# Minibinder edits against a head decoration protein

The target is a head decoration protein from Bacillota.

Target sequence: MPYVKAIEKFQRANFLASSKVQAFTYLVSDVGVTPDANGKKIVKAGTILPTNDATAVGILYTDVDVTNGPQPGSLIVEAYVLEARLHTAPEDAAKTALKEIKFR

Starting binder: SSLRERLEELYEEFKRKFGDSELLMITFQMFKYFVLRGAEESPERAEKKLERLYEVERPNFSGEERENLREIYEAIMRAVRS

The two are predicted to dock like this:
């Protein structure tokens, strides 16, 4: 009987330049998140949190479904990131604040 | 004692008070982590990170849980400033 491989469900985010990644648990807010066509409120991987500015503390590693309220997610705090693959360009102030993330 | 040690003591205190709230305790650990990272730069940086994170997280809690989050925030801020 085949077993389900959890690893196969954890795809490496396409904006990472290498497997050198560190992440920390972050409570992802549902405030201001617009429901999609299916009524789901999704905070997308690649989102700079809490804000794309000098207060940035990391980049969201995987999508988080906050339809039913805030949820824990995985926040990248150290990594090599392909800036052009992020859905939203990091502002210069955010890049300065994210001292352990190297943008390429 | 170091800021890390003070925050670890606060964690155990709040775990006894609010340990039934998974989200409050996750949020405590989140605040502690980023405060310690900010403190590596300066005490002022730790304060700014905590203030912003609290502002963003406060709407995620309501009623008594929001007041409990405020208590956590104030305790951590006192530890940073001491």
């Amino acid at each position: 009987m085949p077993y389900v491989k959890a690893i196969e469900k954890f795809q490496r985010a396409n904006f990472l330049a290498s497997s050198k990644v560190q992440a920390f648990t972050y409570l992802v807010s549902d405030v201001g998140v617009t429901p999609d066509a299916n009524g789901k409120k999704i905070v997308k991987a690649g989102t700079i949190l809490p804000t794309n500015d000098a207060t940035a503390v990391g980049i969201l590693y995987t999508d988080v479904d906050v339809t039913n309220g805030p949820q824990p997610g995985s926040l990248i705090v150290e990594a090599y990131v392909l800036e052009a693959r992020l859905h939203t360009a990091p502002e210069d102030a955010a890049k300065t604040a994210l001292k352990e993330i190297k943008f390429r | 004692s170091s800021l890390r040690e003070r925050l670890e003591e606060l964690y155990e205190e709040f775990k006894r008070k609010f340990g039934d709230s998974e989200l409050l305790m996750i949020t405590f650990q989140m605040f502690k982590y980023f405060v310690l990272r900010g403190a590596e730069e300066s005490p002022e940086r730790a304060e700014k990170k905590l203030e912003r994170l609290y502002e963003v997280e406060r709407p995620n809690f309501s009623g008594e849980e929001r007041e409990n989050l405020r208590e956590i925030y104030e305790a951590i801020m006192r530890a940073v400033r001491s």

All structures and binding outcomes here are computed predictions, not measurements.

## Variant 1

Q: Binder E57 (helix 3) and loop residue F61 rest against target L27, which binder L23 (helix 2) grazes. Does L23Y+E57A+F61D gain or lose affinity compared with the starting design, our first incumbent?

A: It loses a great deal of predicted affinity. Y23 meets target L27, but A57 and D61 let go, and binder N60 loses target S29 and P70. Stripping cover from hydrophobic L27 probably contributes.

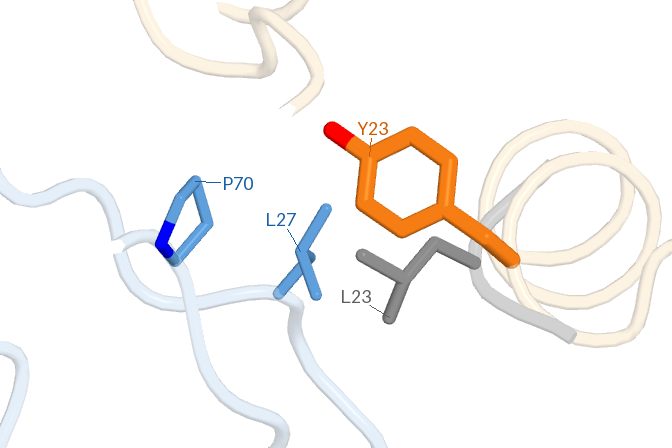
L23Y beside target L27 and P70, with the old side chain gray, the new orange and target residues blue. Here and below, any dashes link polar atoms that lie close in one sampled model; some don't hold up in repeat predictions, and the text doesn't count them.

## Variant 2

Q: On helix 2, Y33 touches target F24 and V77, and F34 touches target V57, L75 and V77. Binder F61 meets target L27. Would you expect Y33M+F34M+F61Y to help engagement?

A: No, it should hinder engagement severely. No reliable bound arrangement emerges. Flexible methionines may replace the rings poorly on this hydrophobic patch.

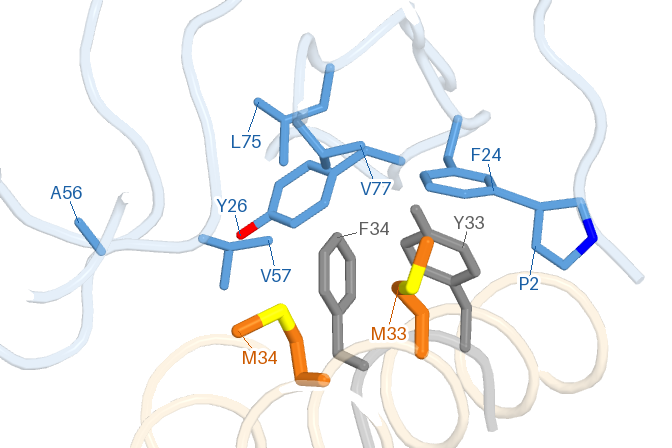
F34M and Y33M amid target F24, V57, L75 and V77.

## Variant 3

Q: Binder F34 occupies that patch, while on helix 3, L53 contacts target Y26 and P50, and V56 contacts P50. After F34Y+L53F+V56I, how well does this design bind?

A: Far less well, by prediction. Its placement is uncertain, so crowding by the larger side chains is only a guess.

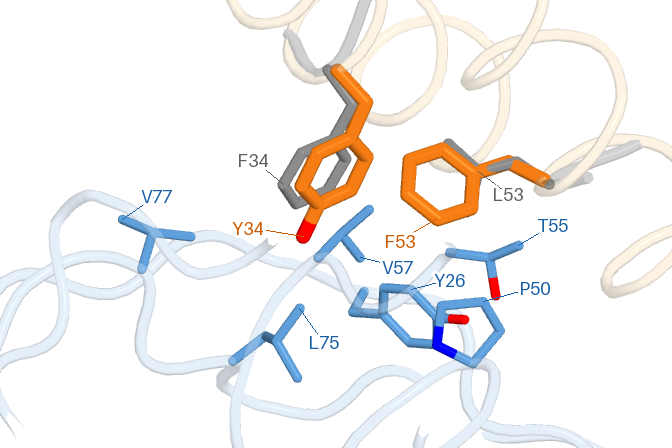
F34Y and L53F superimposed on the incumbent's pose, near target Y26, P50 and V57.

## Variant 4

Q: Near binder F34, R37 forms a salt bridge with target E100. R52 (helix 3) hydrogen-bonds to target T51 and touches T55. Before I order F34E+R37K+R52I, does it hurt binding?

A: Yes, predicted binding suffers badly, and the model cannot place the binder confidently. Burying glutamate's charge among hydrophobic residues is a plausible cost.

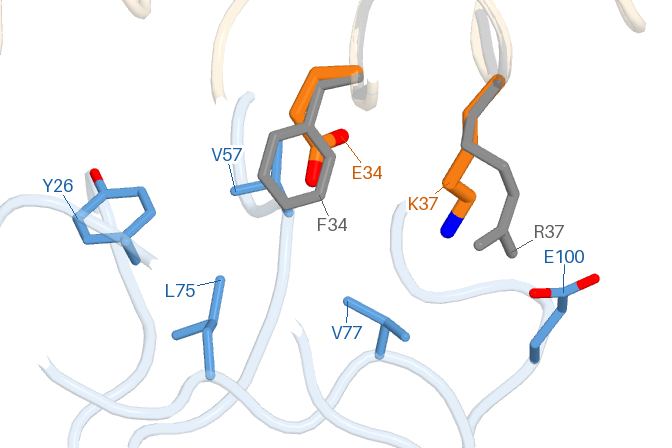
F34E and R37K overlaid on the incumbent's pose, with target V57, L75, V77 and E100.

## Variant 5

Q: M30 (helix 2) lies against target Y26 and L27, and binder R52 against target T51 and T55. Does M30Q+R52A tend to improve or spoil binding?

A: It is predicted to spoil it severely, leaving no dependable complex to inspect. Polar glutamine may suit methionine's greasy site poorly, and alanine cannot supply arginine's hydrogen bond.

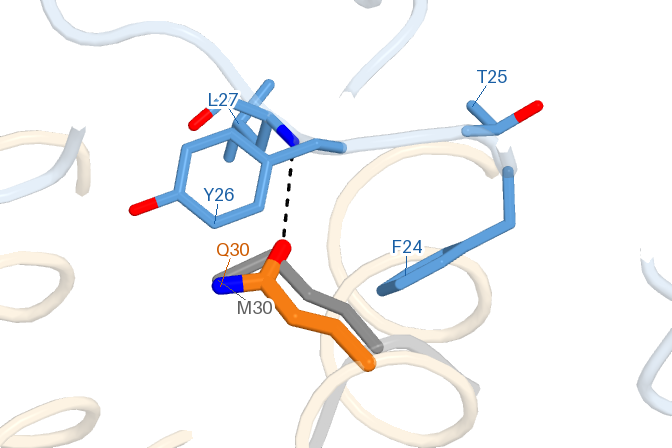
M30Q near target Y26 and L27.

## Variant 6

Q: Binder R37 pairs with target E100, and binder R52 bonds to target T51. Does R37Q+R52L gain or lose affinity against the incumbent?

A: It loses predicted affinity. Q37 only brushes E100, while L52 keeps target T55 without bonding to T51. Losing both polar links is the likely cost.

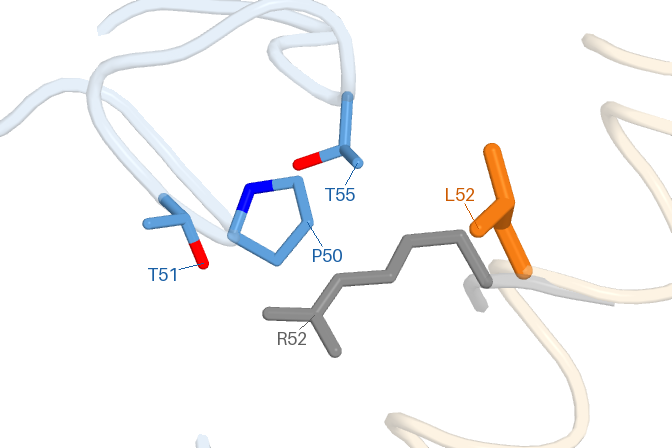
R52L beside target P50, T51 and T55.

## Variant 7

Q: On helix 3, R52 hydrogen-bonds to target T51, and N60 to target S29 while touching P70. Would you expect R52A+N60H to help engagement?

A: No, it should hinder it. H60 preserves asparagine's contacts and A52 still touches target T55, so the missing T51 bond is suspect. This milder loss with R52A also suggests that M30Q contributes in variant 5.

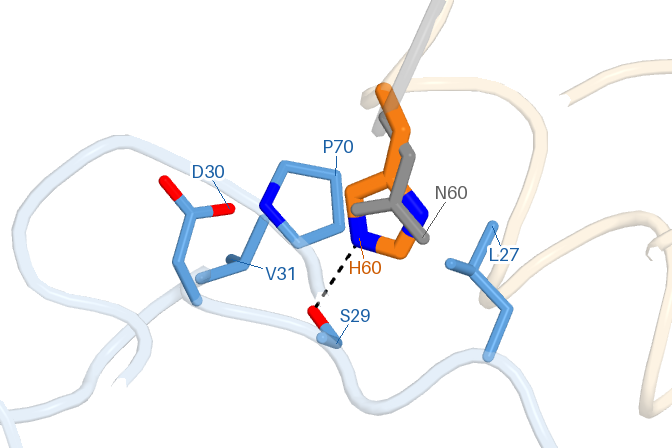
N60H near target S29 and P70.

## Variant 8

Q: Neither binder D20, in a loop, nor E40, on helix 2, steadily contacts the target. After D20G+E40R, how well does this design bind?

A: Better, the model predicts, and it becomes the incumbent. G20 makes no lasting contact and R40 only skims target E100, so contacts explain little. A positive charge replacing a negative one near E100 may help.

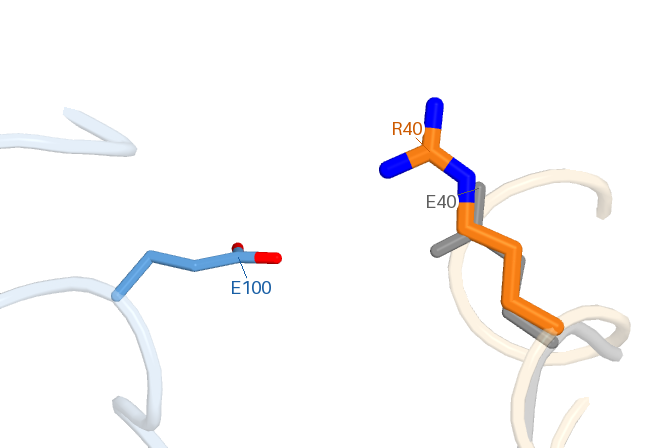
E40R with target E100.

## Variant 9

Q: Binder L23 grazes target L27 and P70, and binder Y33 leans on target F24 and V77. Before I order L23M+Y33F, does it hurt binding?

A: No, it is predicted to help, and both edits carry forward. M23 settles onto L27 and P70, though binder M30 loses L27, and F33 keeps tyrosine's partners. Methionine's reach may help, as may removing a hydroxyl from nonpolar surroundings.

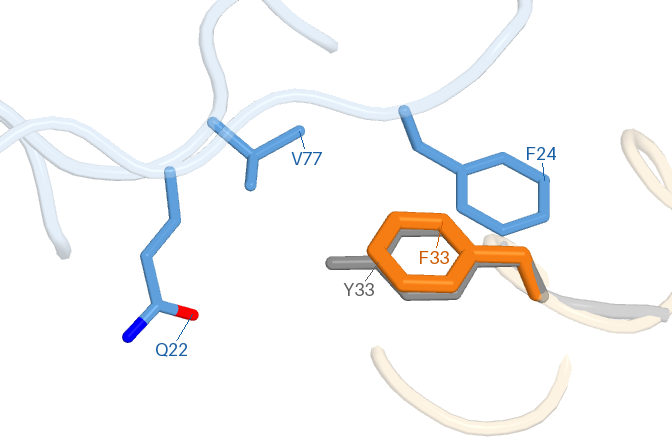
Y33F beside target F24 and V77.

## Variant 10

Q: On helix 2, M30 now touches target Y26, and E41 touches target K99. Does M30I+E41D tend to improve or spoil binding?

A: It spoils modeled binding substantially. I30 retains Y26, but the shorter D41 loses K99. Binder F34 and R37 also lose packing against target V77, and binder R52 its bond to target T51, suggesting a wider shift.

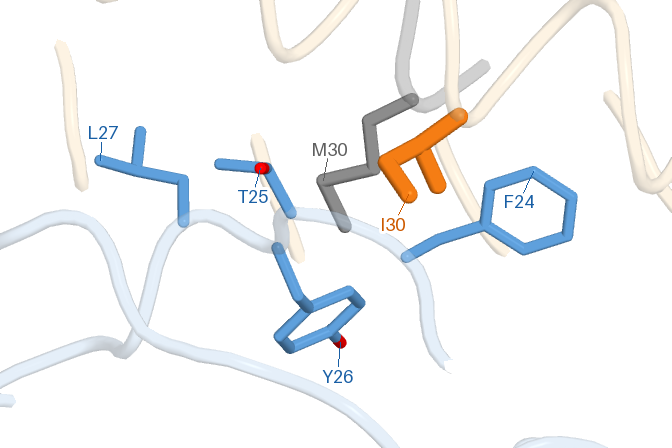
M30I near target T25, Y26 and L27.

## Variant 11

Q: Binder E9 (helix 1) and K49 (helix 3) lack steady target contacts, while Q29 (helix 2) brushes target F24. Does E9R+Q29E+K49I gain or lose affinity?

A: It gains predicted affinity and becomes the incumbent. I49 nestles against target T55 and V57, R9 has no stable partner, and E29 still brushes F24. Binder M30 regains target L27. The added hydrophobic packing seems the likeliest cause, though no edit is isolated.

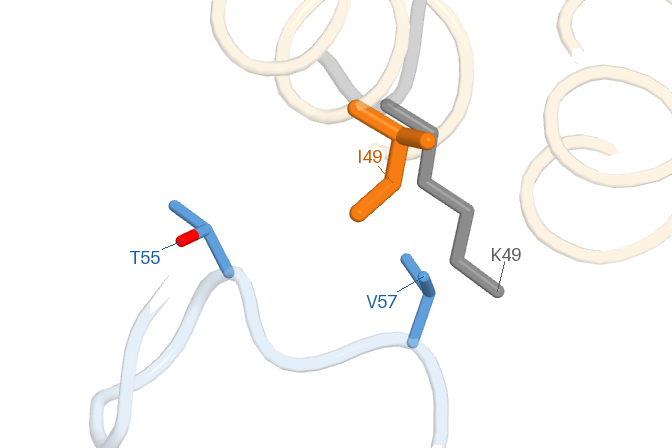
K49I with target T55 and V57.

## Variant 12

Q: Binder E29 skims target F24, and binder F34 sits among target F24, V57, L75 and V77. Would you expect E29Q+F34W to help engagement?

A: No, it should hinder it greatly. Q29 still skims F24, while W34 adds target T25, Y26 and a hydrogen bond to V57's backbone. However, binder R37 loses its bond to V77's backbone. Tryptophan's bulk may strain the fit despite the extra contacts.

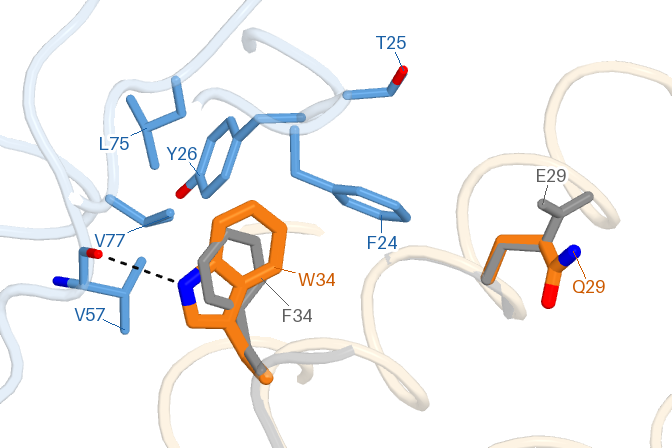
F34W and E29Q among target F24, Y26, V57 and V77.

## Variant 13

Q: Binder E5 (helix 1) has no steady target partner, and M30 contacts target Y26 and L27. After E5R+M30I, how well does this design bind?

A: It is expected to bind less well. I30 keeps both partners and adds target T25, while R5 gains none, so contacts do not explain the decline. Alongside variant 10, this hints that branched isoleucine suits this helical position poorly.

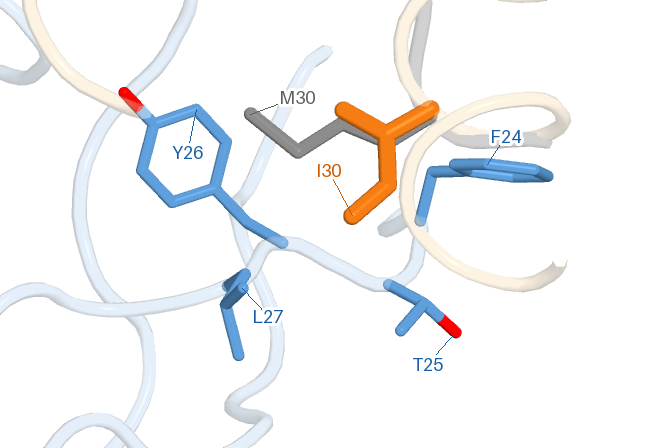
M30I beside target F24, T25, Y26 and L27.

## Variant 14

Q: Binder E29 lightly touches target F24, and binder I49 covers target T55 and V57. Before I order E29Y+I49N, does it hurt binding?

A: Yes, computed binding falls sharply, with no trustworthy placement. Polar asparagine probably forfeits isoleucine's packing, although the bulky tyrosine could also interfere.

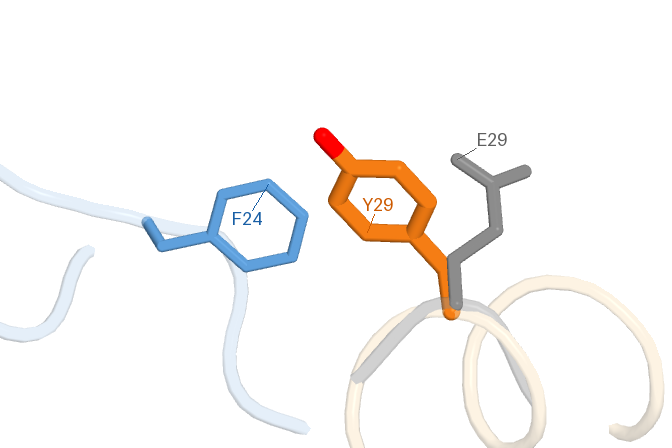
E29Y superimposed on the incumbent's pose beside target F24.

## Variant 15

Q: R45 (helix 3) hydrogen-bonds to the backbone of target A54, and binder F61 rests on target L27. Does R45A+F61S tend to improve or spoil binding?

A: It is predicted to spoil it. Neither replacement holds a contact, presumably because both are too short, and binder I49 loses target T55.

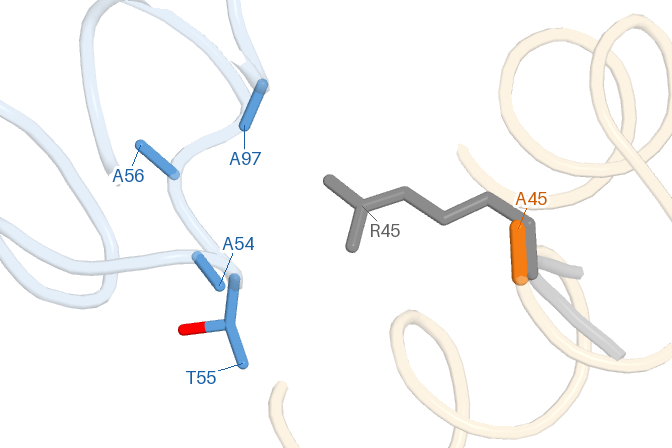
R45A near target A54 and T55.

## Variant 16

Q: On helix 3, K48 touches target T55, and L53 touches target Y26 and P50. Does K48R+L53H gain or lose affinity?

A: Predicted affinity drops steeply. R48 merely grazes target A54 and T55. H53 hydrogen-bonds to Y26, but binder I49 loses T55 and binder V56 loses P50. One new bond may not repay burying a polar ring.

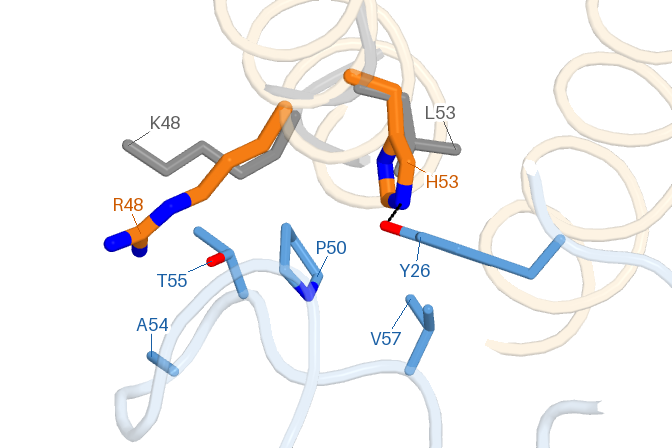
L53H and K48R with target Y26, P50, A54 and T55.

## Variant 17

Q: Binder F33 and F34 share target F24 and V77, with F34 also reaching target V57 and L75. Would you expect F33Y+F34I to help engagement?

A: No, it should hinder it. Both positions lose V77, and I34 also loses L75. Isoleucine seems too small to span the patch, and the restored hydroxyl may add to the cost.

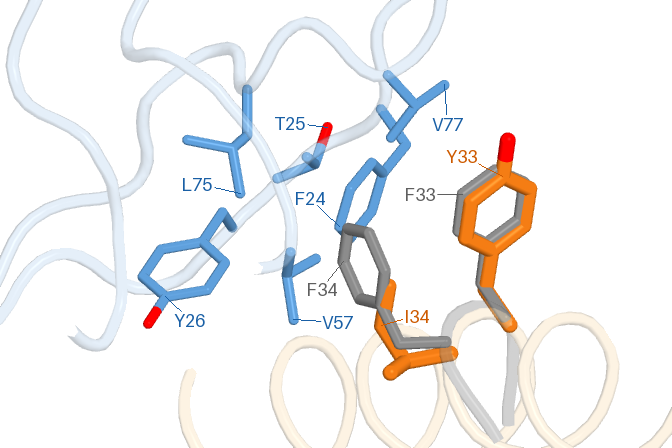
F34I and F33Y amid target F24, V57, L75 and V77.

## What the predictions favor

The best design is variant 11, predicted to bind far better than the start. It carries E9R+D20G+L23M+Q29E+Y33F+E40R+K49I.

Final binder: SSLRERLERLYEEFKRKFGGSEMLMITFEMFKFFVLRGARESPERAEKILERLYEVERPNFSGEERENLREIYEAIMRAVRS

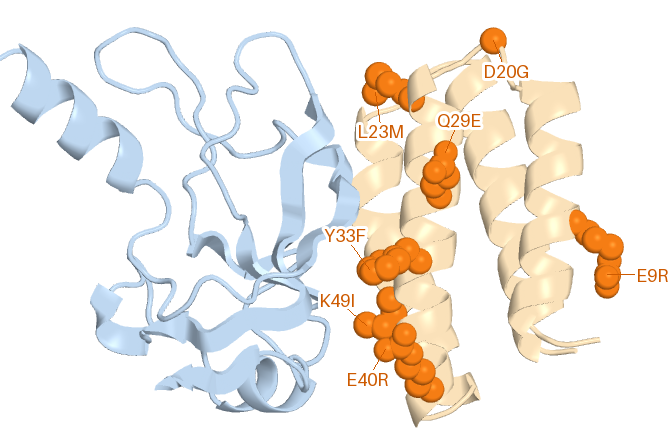
The final complex, with the target pale blue, the binder pale orange and side chains changed from the start as orange spheres.

The predictions favor a closely fitted hydrophobic center. Phenylalanines at binder positions 33 and 34 cover the target's strand residues F24, V57, L75 and V77. Binder M23, M30 and F61 surround target L27, while the aliphatic I49, L53 and V56 on helix 3 together cover target Y26, P50, T55 and V57.

Around that center they favor polar side chains with enough reach: binder R37 and R40 for target E100, binder E41 beside target K99, and binder R45, R52 and N60 hydrogen-bonding to target A54, T51 and S29, respectively.

Because the edits come in groups, individual preferences remain inferences. Still, the predictions argue against resizing or charging binder F34, replacing M30 with a branched or polar residue, making positions 49 or 53 polar, shrinking F61, and giving up the arginines' polar links.